Q: How does a binder grip a helical surface where an exposed tryptophan lies among charged and polar side chains? That is the problem posed by the archaeal UPF0147 protein EU519_00485, and the binder here is a nanobody.

The target sequence is: MDPETQKSIDQSKHLLKQISEDSSVPRNIRRAANEAIAVLENEADSPAARAQNAISMLDEPSQDPNCPNHARTKIWHVSSLLEPIRD

The starting nanobody is: DVQLVESGGGLVQPGGSLRLSCAASGRTSSIKVMGWFRQAPGKEREFIGAILWSRGWLYYAVSEKGRFTISRDNSKNTLYLQMNSLRPEDTAVYYCAAMIEVAEGLAEEYYDYWGQGTLVTVSS

A model of the two together, with the target as the first chain:
């Protein structure tokens, strides 16, 4: 995996971890963050497949009216980091 | 360097509708987030809503309650604000803004580029 892609995945996992450990974030959104981390760690998939699968996991939480703004912007940041990843 | 130009402002009667446009030019591929703000005379600038440019994910300030709709035309690098059921309290200069990196919030201090604004007057 190219170093720039690995850096983007690592930074995305860091942001998602902050969401999943934040008790002010509703449980369903924290769970979606953990599932996205697991998808990013699935070495059976290519980096591009992992990125798109993770973004898909975040689609519903990003539009949830109960998502706090600070978690929402982290989700947006993760999407921004993962979107350019191609095989 | 990004340039933003708002248009579509004007005089409208209460209950009317107006669509604002914000044309982006320059290094538009660097834009990550675009947002709409407004400033009424003598008041602080108020956040209306924002869009994540790549995915089209939207966020609106709670106070808007569905009267305003943000959209984009990706091929024209243009952001829109559709305003319905306008009230005299909506009278303000409306600004569009752009972020080059997704920040930890959507408050005005996070935006890197701003348009000069377009005046909307709602008056009977």
């Amino acid at each position: 995996m190219d170093p720039e892609t690995q850096k983007s995945i690592d930074q995305s996992k860091h942001l998602l971890k902050q969401i999943s450990e934040d008790s002010s974030v509703p449980r369903n959104i924290r769970r979606a963050a953990n599932e996205a981390i697991a998808v990013l760690e699935n070495e059976a998939d290519s980096p591009a497949a992992r990125a798109q699968n993770a973004i898909s996991m975040l689609d519903e939480p990003s539009q949830d009216p109960n998502c706090p703004n600070h978690a929402r912007t982290k989700i947006w940041h993760v999407s921004s980091l993962l979107e350019p990843i191609r095989d | 360097d990004v340039q933003l130009v708002e248009s579509g402002g004007g005089l409208v009667q209460p209950g009317g509708s107006l669509r604002l446009s914000c044309a982006a030019s320059g290094r538009t591929s660097s834009i990550k987030v675009m947002g709409w703000f407004r400033q009424a005379p003598g008041k602080e600038r108020e956040f209306i809503g924002a869009i994540l440019w790549s995915r089209g994910w939207l966020y609106y300030a709670v106070s808007e309650k569905g009267r305003f709709t943000i959209s984009r035309d990706n091929s024209k690098n243009t952001l829109y604000l559709q305003m319905n059921s306008l009230r005299p309290e909506d009278t303000a200069v409306y600004y569009c803004a752009a972020m080059i990196e997704v920040a930890e919030g959507l408050a005005e201090e996070y935006y890197d580029y701003w348009g000069q604004g377009t005046l909307v007057t709602v008056s009977s």

A: Nonpolar surface has to be covered without stranding polar groups away from water. At the start, the nanobody's V33 in CDR1, A50, L52, W57 and Y59 in CDR2, and V102 in CDR3 surround target W76, while its R55 forms salt bridges with target D59 and E83. Numbering runs sequentially along each chain and follows no antibody scheme. Every structure and change in binding here is computed, not measured. Each design is built on the best so far, the incumbent, and compared with it.

Q: Is predicted binding preserved, improved or reduced following A103N?

A: Preserved. This CDR3 alanine only grazes target T73, and asparagine does the same. The added amide finds no hydrogen-bond partner on the target, which may be why it changes so little. The starting design remains the incumbent.

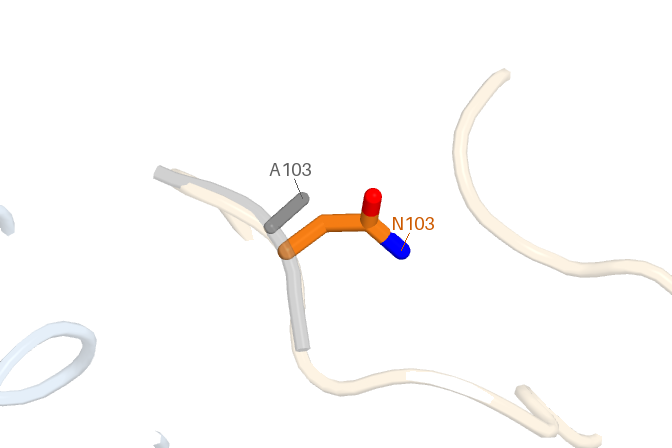
A103N is shown with the old side chain in gray and the new in orange; target residues, blue in these close-ups, are too distant to appear here. Dashes in these pictures mark polar contacts in a single prediction; the text counts only contacts that most of the models share.

Q: Up, down or flat: how does Y59E affect modelled binding?

A: Flat. In CDR2, the tyrosine hydrogen-bonds to target N69 and rests against N69, R72 and W76. Glutamate keeps those contacts and adds a salt bridge to R72. The charge pair may only repay the loss of aromatic surface and the cost of taking a carboxylate partly out of water. Y59 stays.

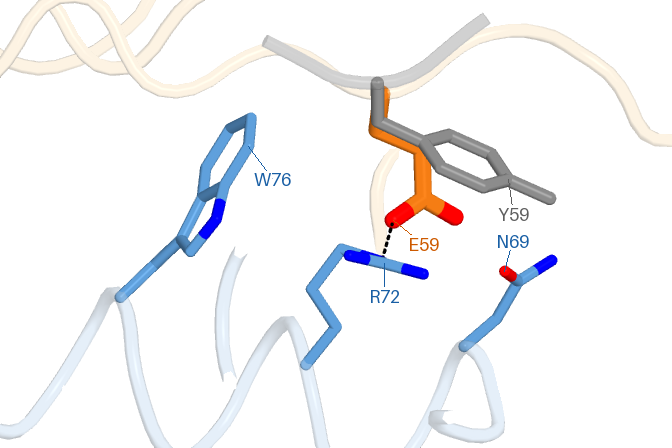
Y59E is shown with target N69, R72 and W76.

Q: Do V33G, R55K and G105K together undermine what the incumbent does well?

A: Yes, the prediction is far worse. Beforehand, V33 touches target W76, R55 lies against target I55 while pairing with D59 and E83, and G105 in CDR3 skims target T73. The variant cannot be placed reliably, so its contacts are unknown. Glycine at 33 removes nonpolar surface, lysine at 55 offers fewer hydrogen-bond donors, and lysine at 105 restricts the backbone, but the blame cannot be divided. None is kept.

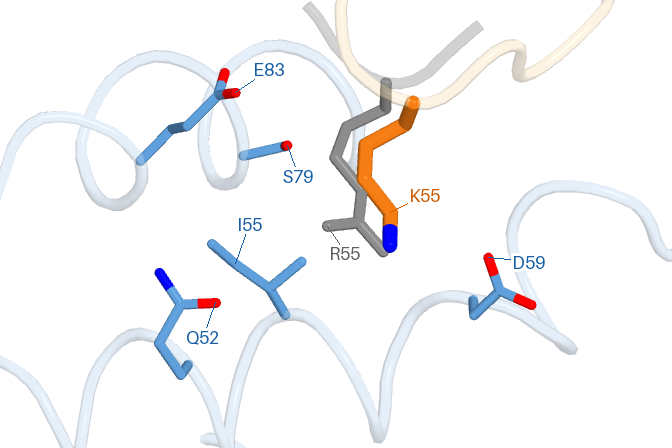
R55K is shown with target Q52, I55, D59, S79 and E83.

Q: Is I51D an upgrade?

A: No, a predicted downgrade. I51 in CDR2 has only marginal contact with target W76, and the aspartate variant yields no dependable complex. This isoleucine usually points into a nanobody's core, so a charge there might disturb the strand that carries A50 and L52. The incumbent stands.

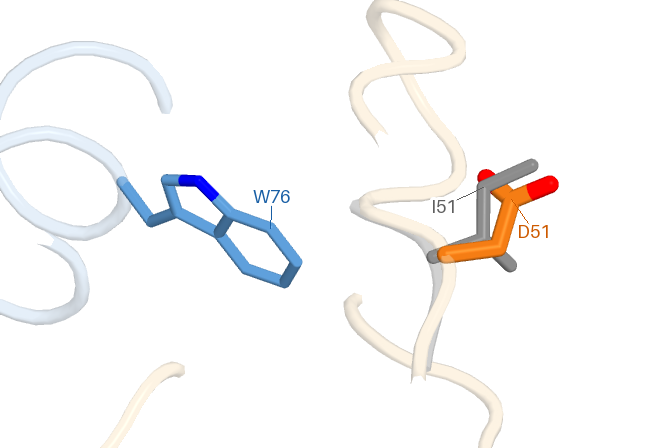
I51D is shown with target W76.

Q: For W57S, in which direction does computed binding move, if any?

A: Downward: it deteriorates. W57 in CDR2 spreads across target I55, L58, D59, S62, I75, W76 and S79, and hydrogen-bonds to D59. With serine, the binding arrangement is uncertain. So small a side chain presumably cannot span the helical surface that the indole covers. W57 is retained.

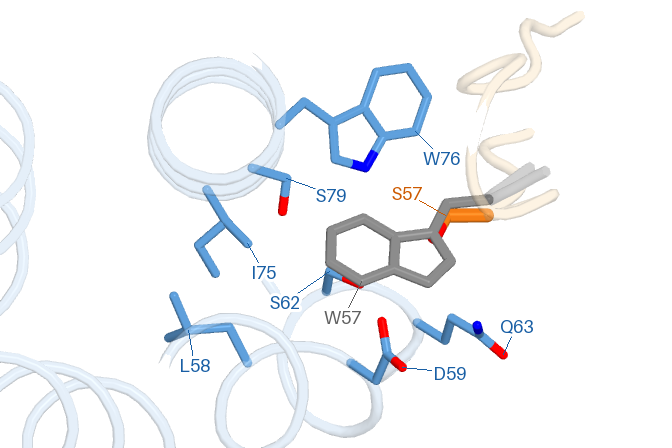
W57S is shown with target L58, D59, S62, Q63, I75, W76 and S79.

Q: With R55L, A103G and E104D combined, is predicted binding preserved, improved or reduced?

A: Improved, by a large margin, and this design becomes the incumbent. Leucine at 55 gives up the arginine's salt bridges and its contact with target I55, and instead leans on target E83, as binder S54 now does too. G103 still just brushes target T73. E104's backbone hydrogen bond to T73 goes, leaving D104 in faint contact with target N69 and T73.

Elsewhere, binder W57 loses its hydrogen bond to target D59 and its contact with I75, and binder Y59 loses its hydrogen bond to target N69. These contacts, mostly losses, do not explain the gain, and no single substitution can take the credit from this design.

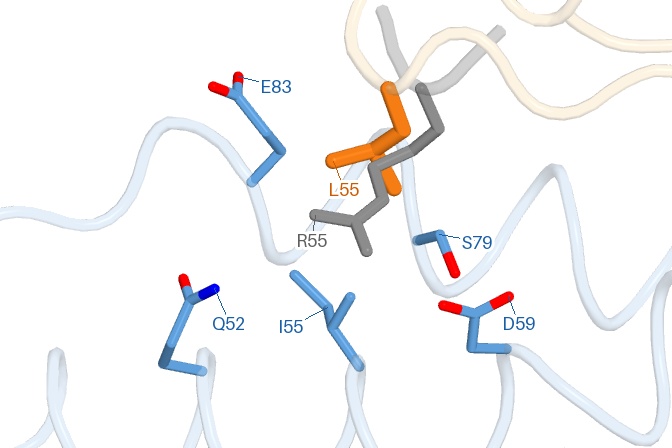
R55L is shown with target Q52, I55, D59, S79 and E83.

Q: Do A50I, L52I and L106N together send modelled binding up or down, or leave it flat?

A: Down, sharply. In the incumbent, A50 and L52 sit against target W76, and L106 in CDR3 meets target N69. No trustworthy placement emerges for the variant. Beta-branched isoleucines could crowd or reshape the space for W76, though the polar substitution at 106 may also matter. All are discarded.

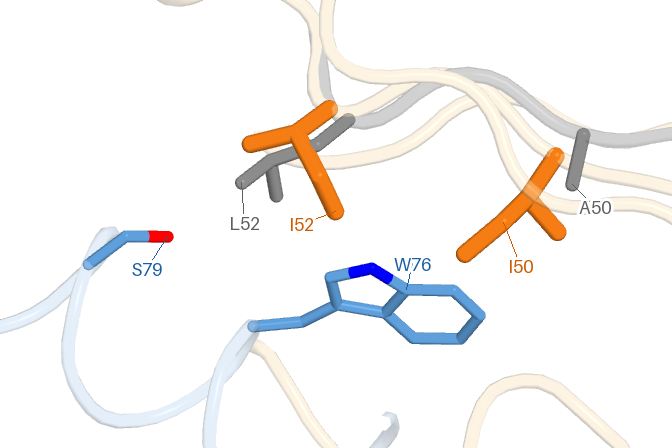
L52I and A50I are shown with target W76 and S79.

Q: Does L52P undermine the incumbent?

A: Yes, severely, according to the prediction. Leucine supplies part of the nonpolar wall around target W76, and with proline the complex cannot be modelled with confidence. Proline has less reach, lacks a backbone NH and constrains the chain, so it may distort CDR2 as well as uncover the tryptophan. L52 stays.

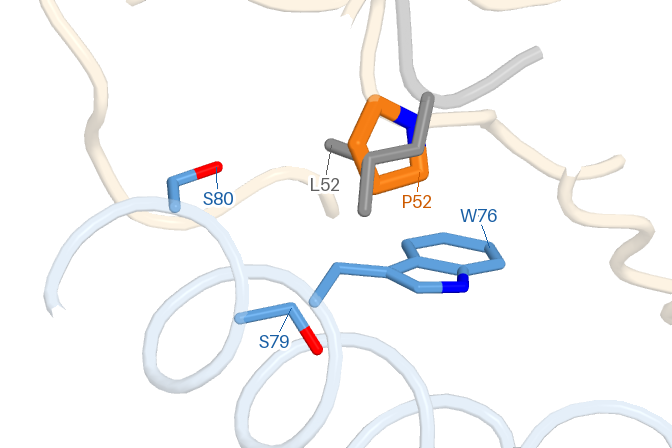
L52P is shown with target W76, S79 and S80.

Q: Is W57L an upgrade?

A: No, a large predicted downgrade. In this incumbent, W57 covers target I55, L58, D59, S62, W76 and S79, while the leucine variant has no convincing position on the target. Since serine also falls short, the likely need is for a broad, flat ring, with hydrophobicity alone insufficient. The tryptophan is kept.

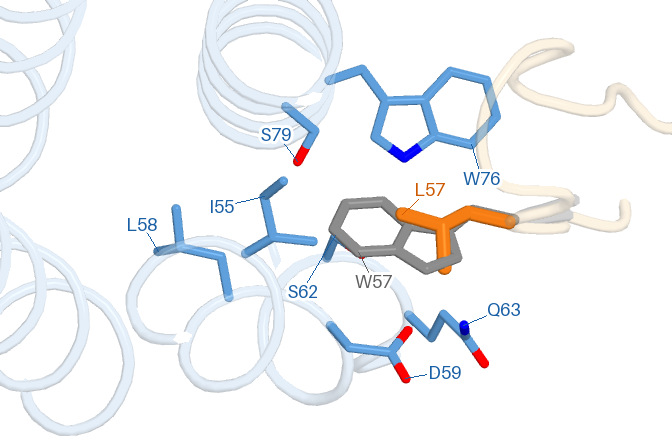
W57L is shown with target I55, L58, D59, S62, Q63, W76 and S79.

Q: Which way, if either, does G103D move computed binding?

A: Steeply downward, so it is dropped. Aspartate, like glycine, hardly reaches target T73. Binder Y59 gains packing and a hydrogen bond with target N69, and the D104 backbone bonds to T73, but binder L55 comes away from target E83. Changes that far off suggest a shift in how the nanobody sits, which the new hydrogen bonds apparently do not repay.

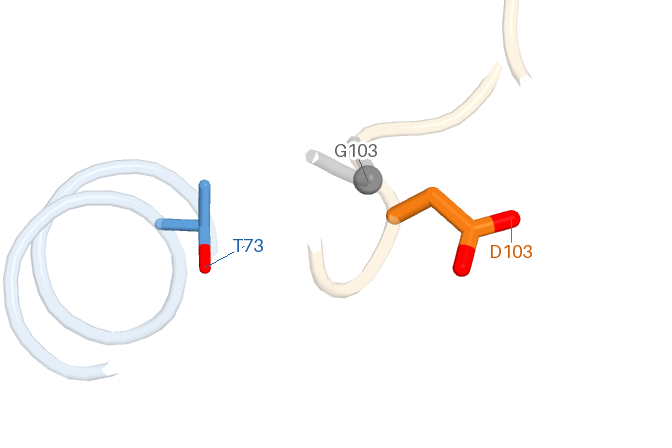
G103D is shown with target T73.

Q: Is predicted binding preserved, improved or reduced following G103N?

A: Greatly reduced. Contact with target T73 remains slight. Binder W57 recovers its hydrogen bond to target D59 and its contact with I75, and binder Y59 its bond to target N69, yet L55 again leaves target E83.

Asparagine is neutral, so charge alone cannot account for both setbacks. It also matches alanine in the starting design. A reading that fits all these results is that the loop benefits from a backbone shape open to glycine but awkward for the others. G103 stays.

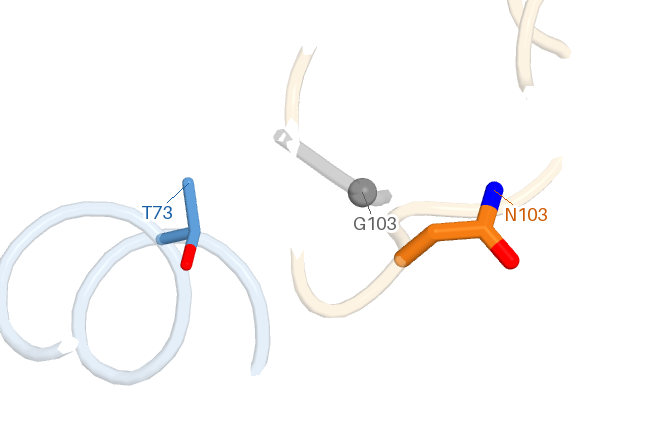
G103N is shown with target T73.

Q: Up, down or flat: what does L58V in the nanobody do to modelled binding?

A: Up, and this design is the new incumbent. The CDR2 leucine only skirts target W76, and valine lightly touches both Q63 and W76. Such slight contacts explain little. Valine's preference for beta strands might steady the segment between binder W57 and Y59.

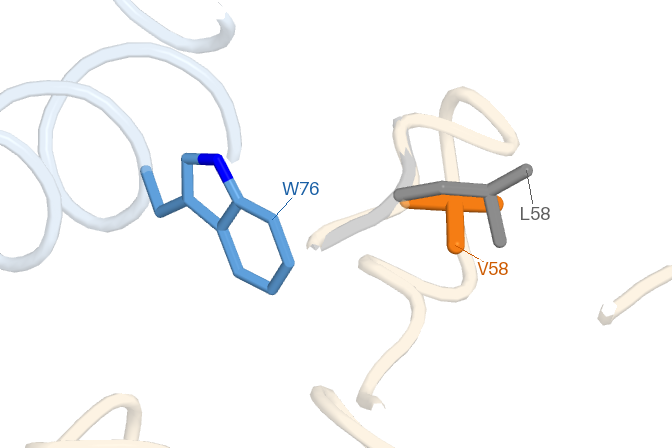
Binder L58V is shown with target W76.

Q: Does V102F undermine what the incumbent already does well?

A: No, it is predicted to build on it, and F102 is carried forward. Valine contacts target W76 and H77, whereas phenylalanine also reaches T73 and S80. Binder L55 adds contact with target S79, D104 makes a backbone-to-backbone hydrogen bond with target H70, and the G105 backbone bonds to target T73, although L106 leaves target N69. The larger ring plausibly fills space along the helix and helps seat CDR3.

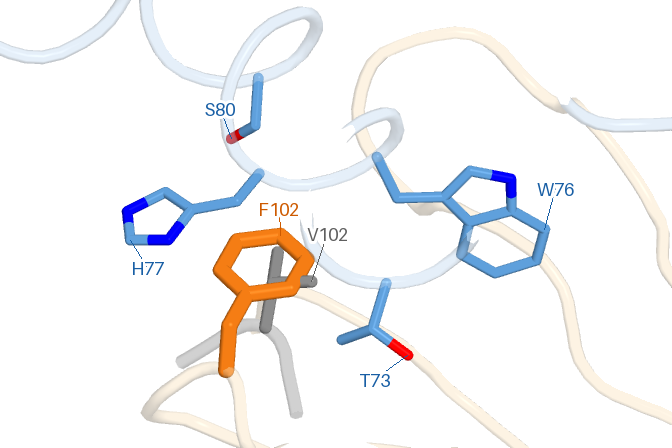
V102F is shown with target T73, W76, H77 and S80.

Q: Is F102T an upgrade?

A: No, a major downgrade in predicted binding. Threonine touches and hydrogen-bonds to target H77 but surrenders the ring's contacts with T73, W76 and S80. Binder L55 loses target S79, L106 trades target W76 for T73, and the G103 backbone bonds to T73. The new hydrogen bonds seem a poor exchange for covering the tryptophan. F102 remains.

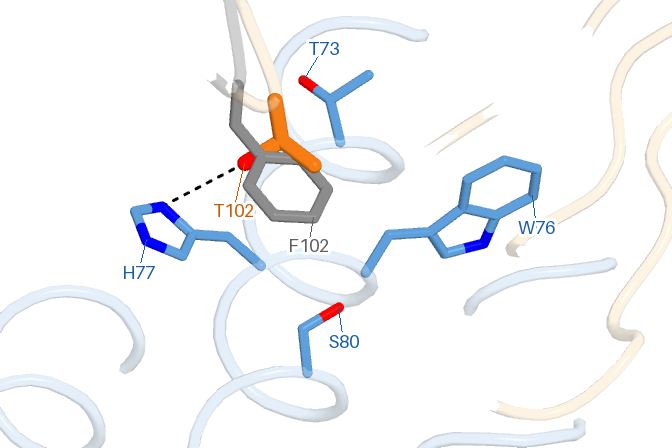
F102T is shown with target T73, W76, H77 and S80.

Q: For F102I, what is the direction of any change in computed binding?

A: Downward, though less steeply than with threonine. Isoleucine holds target T73, W76 and H77 but misses S80. The backbone bonds from binder D104 to target H70 and from G105 to target T73 disappear, while the D104 backbone bonds to T73 and L106 settles against it. Taken with valine and threonine, this suggests that nonpolar character helps and aromatic reach helps further. The incumbent is unchanged.

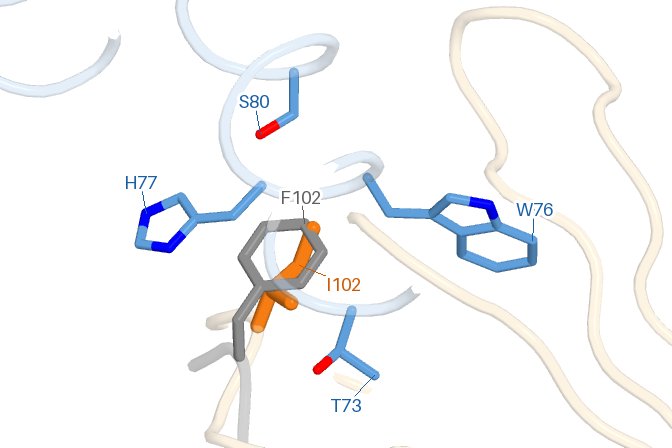
F102I is shown with target T73, W76, H77 and S80.

Q: Does L106S leave predicted binding preserved, improved or reduced?

A: Preserved. Leucine's contact with target W76 gives way to a serine hydrogen bond with target N69. The binder's G103 backbone bonds to target T73 and D104 meets N69, while F102 loses T73 and the backbone bonds from D104 to target H70 and G105 to T73 vanish. Gains and losses appear to cancel, and L106 stays.

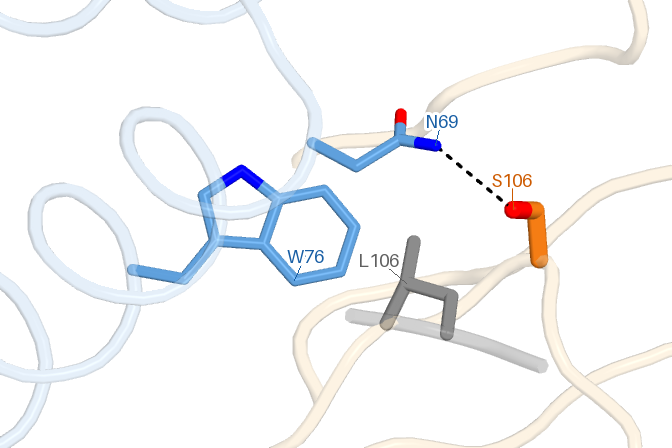
L106S is shown with target N69 and W76.

Q: Which design is best overall?

A: The one carrying R55L, L58V, V102F, A103G and E104D. It is predicted to bind far better than the start, and its interface is modelled with confidence.

Its sequence is: DVQLVESGGGLVQPGGSLRLSCAASGRTSSIKVMGWFRQAPGKEREFIGAILWSLGWVYYAVSEKGRFTISRDNSKNTLYLQMNSLRPEDTAVYYCAAMIEFGDGLAEEYYDYWGQGTLVTVSS

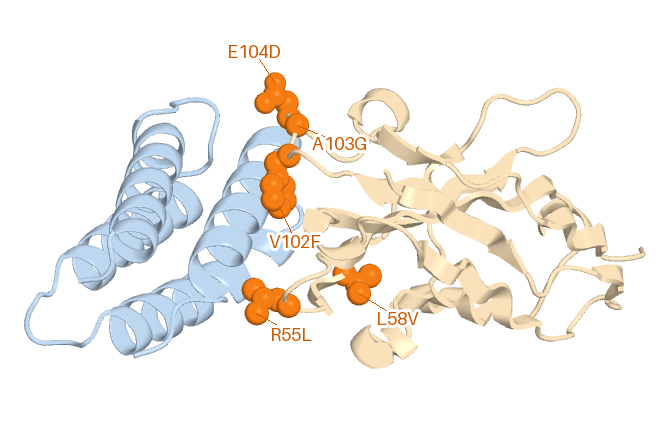
The whole final complex is shown with the target in pale blue, the binder in pale orange and the side chains that differ from the start as orange spheres.

Q: What does this target want from a binder?

A: The predictions favor a largely nonpolar enclosure for target W76, formed by binder V33, A50, L52, W57, Y59, F102 and L106. Large aromatics do best at 57 and 102: tryptophan spanning the helices, and phenylalanine reaching from target T73 to S80.

They also favor glycine at 103 and valine at 58, whose backbone hydrogen-bonds to target Q63 in the final model. Binder L55 rests on target S79 and E83, and the backbones of D104 and G105 bond to target H70 and T73, though the separate value of L55 and D104 is unknown. Binder positions 59 and 106 tolerate glutamate and serine respectively, without gain.

The predictions argue against shrinking 57 or 102, and against aspartate at 51, proline at 52, or aspartate or asparagine in place of G103. An added hydrogen bond or salt bridge is not in itself a reason to expect tighter binding here.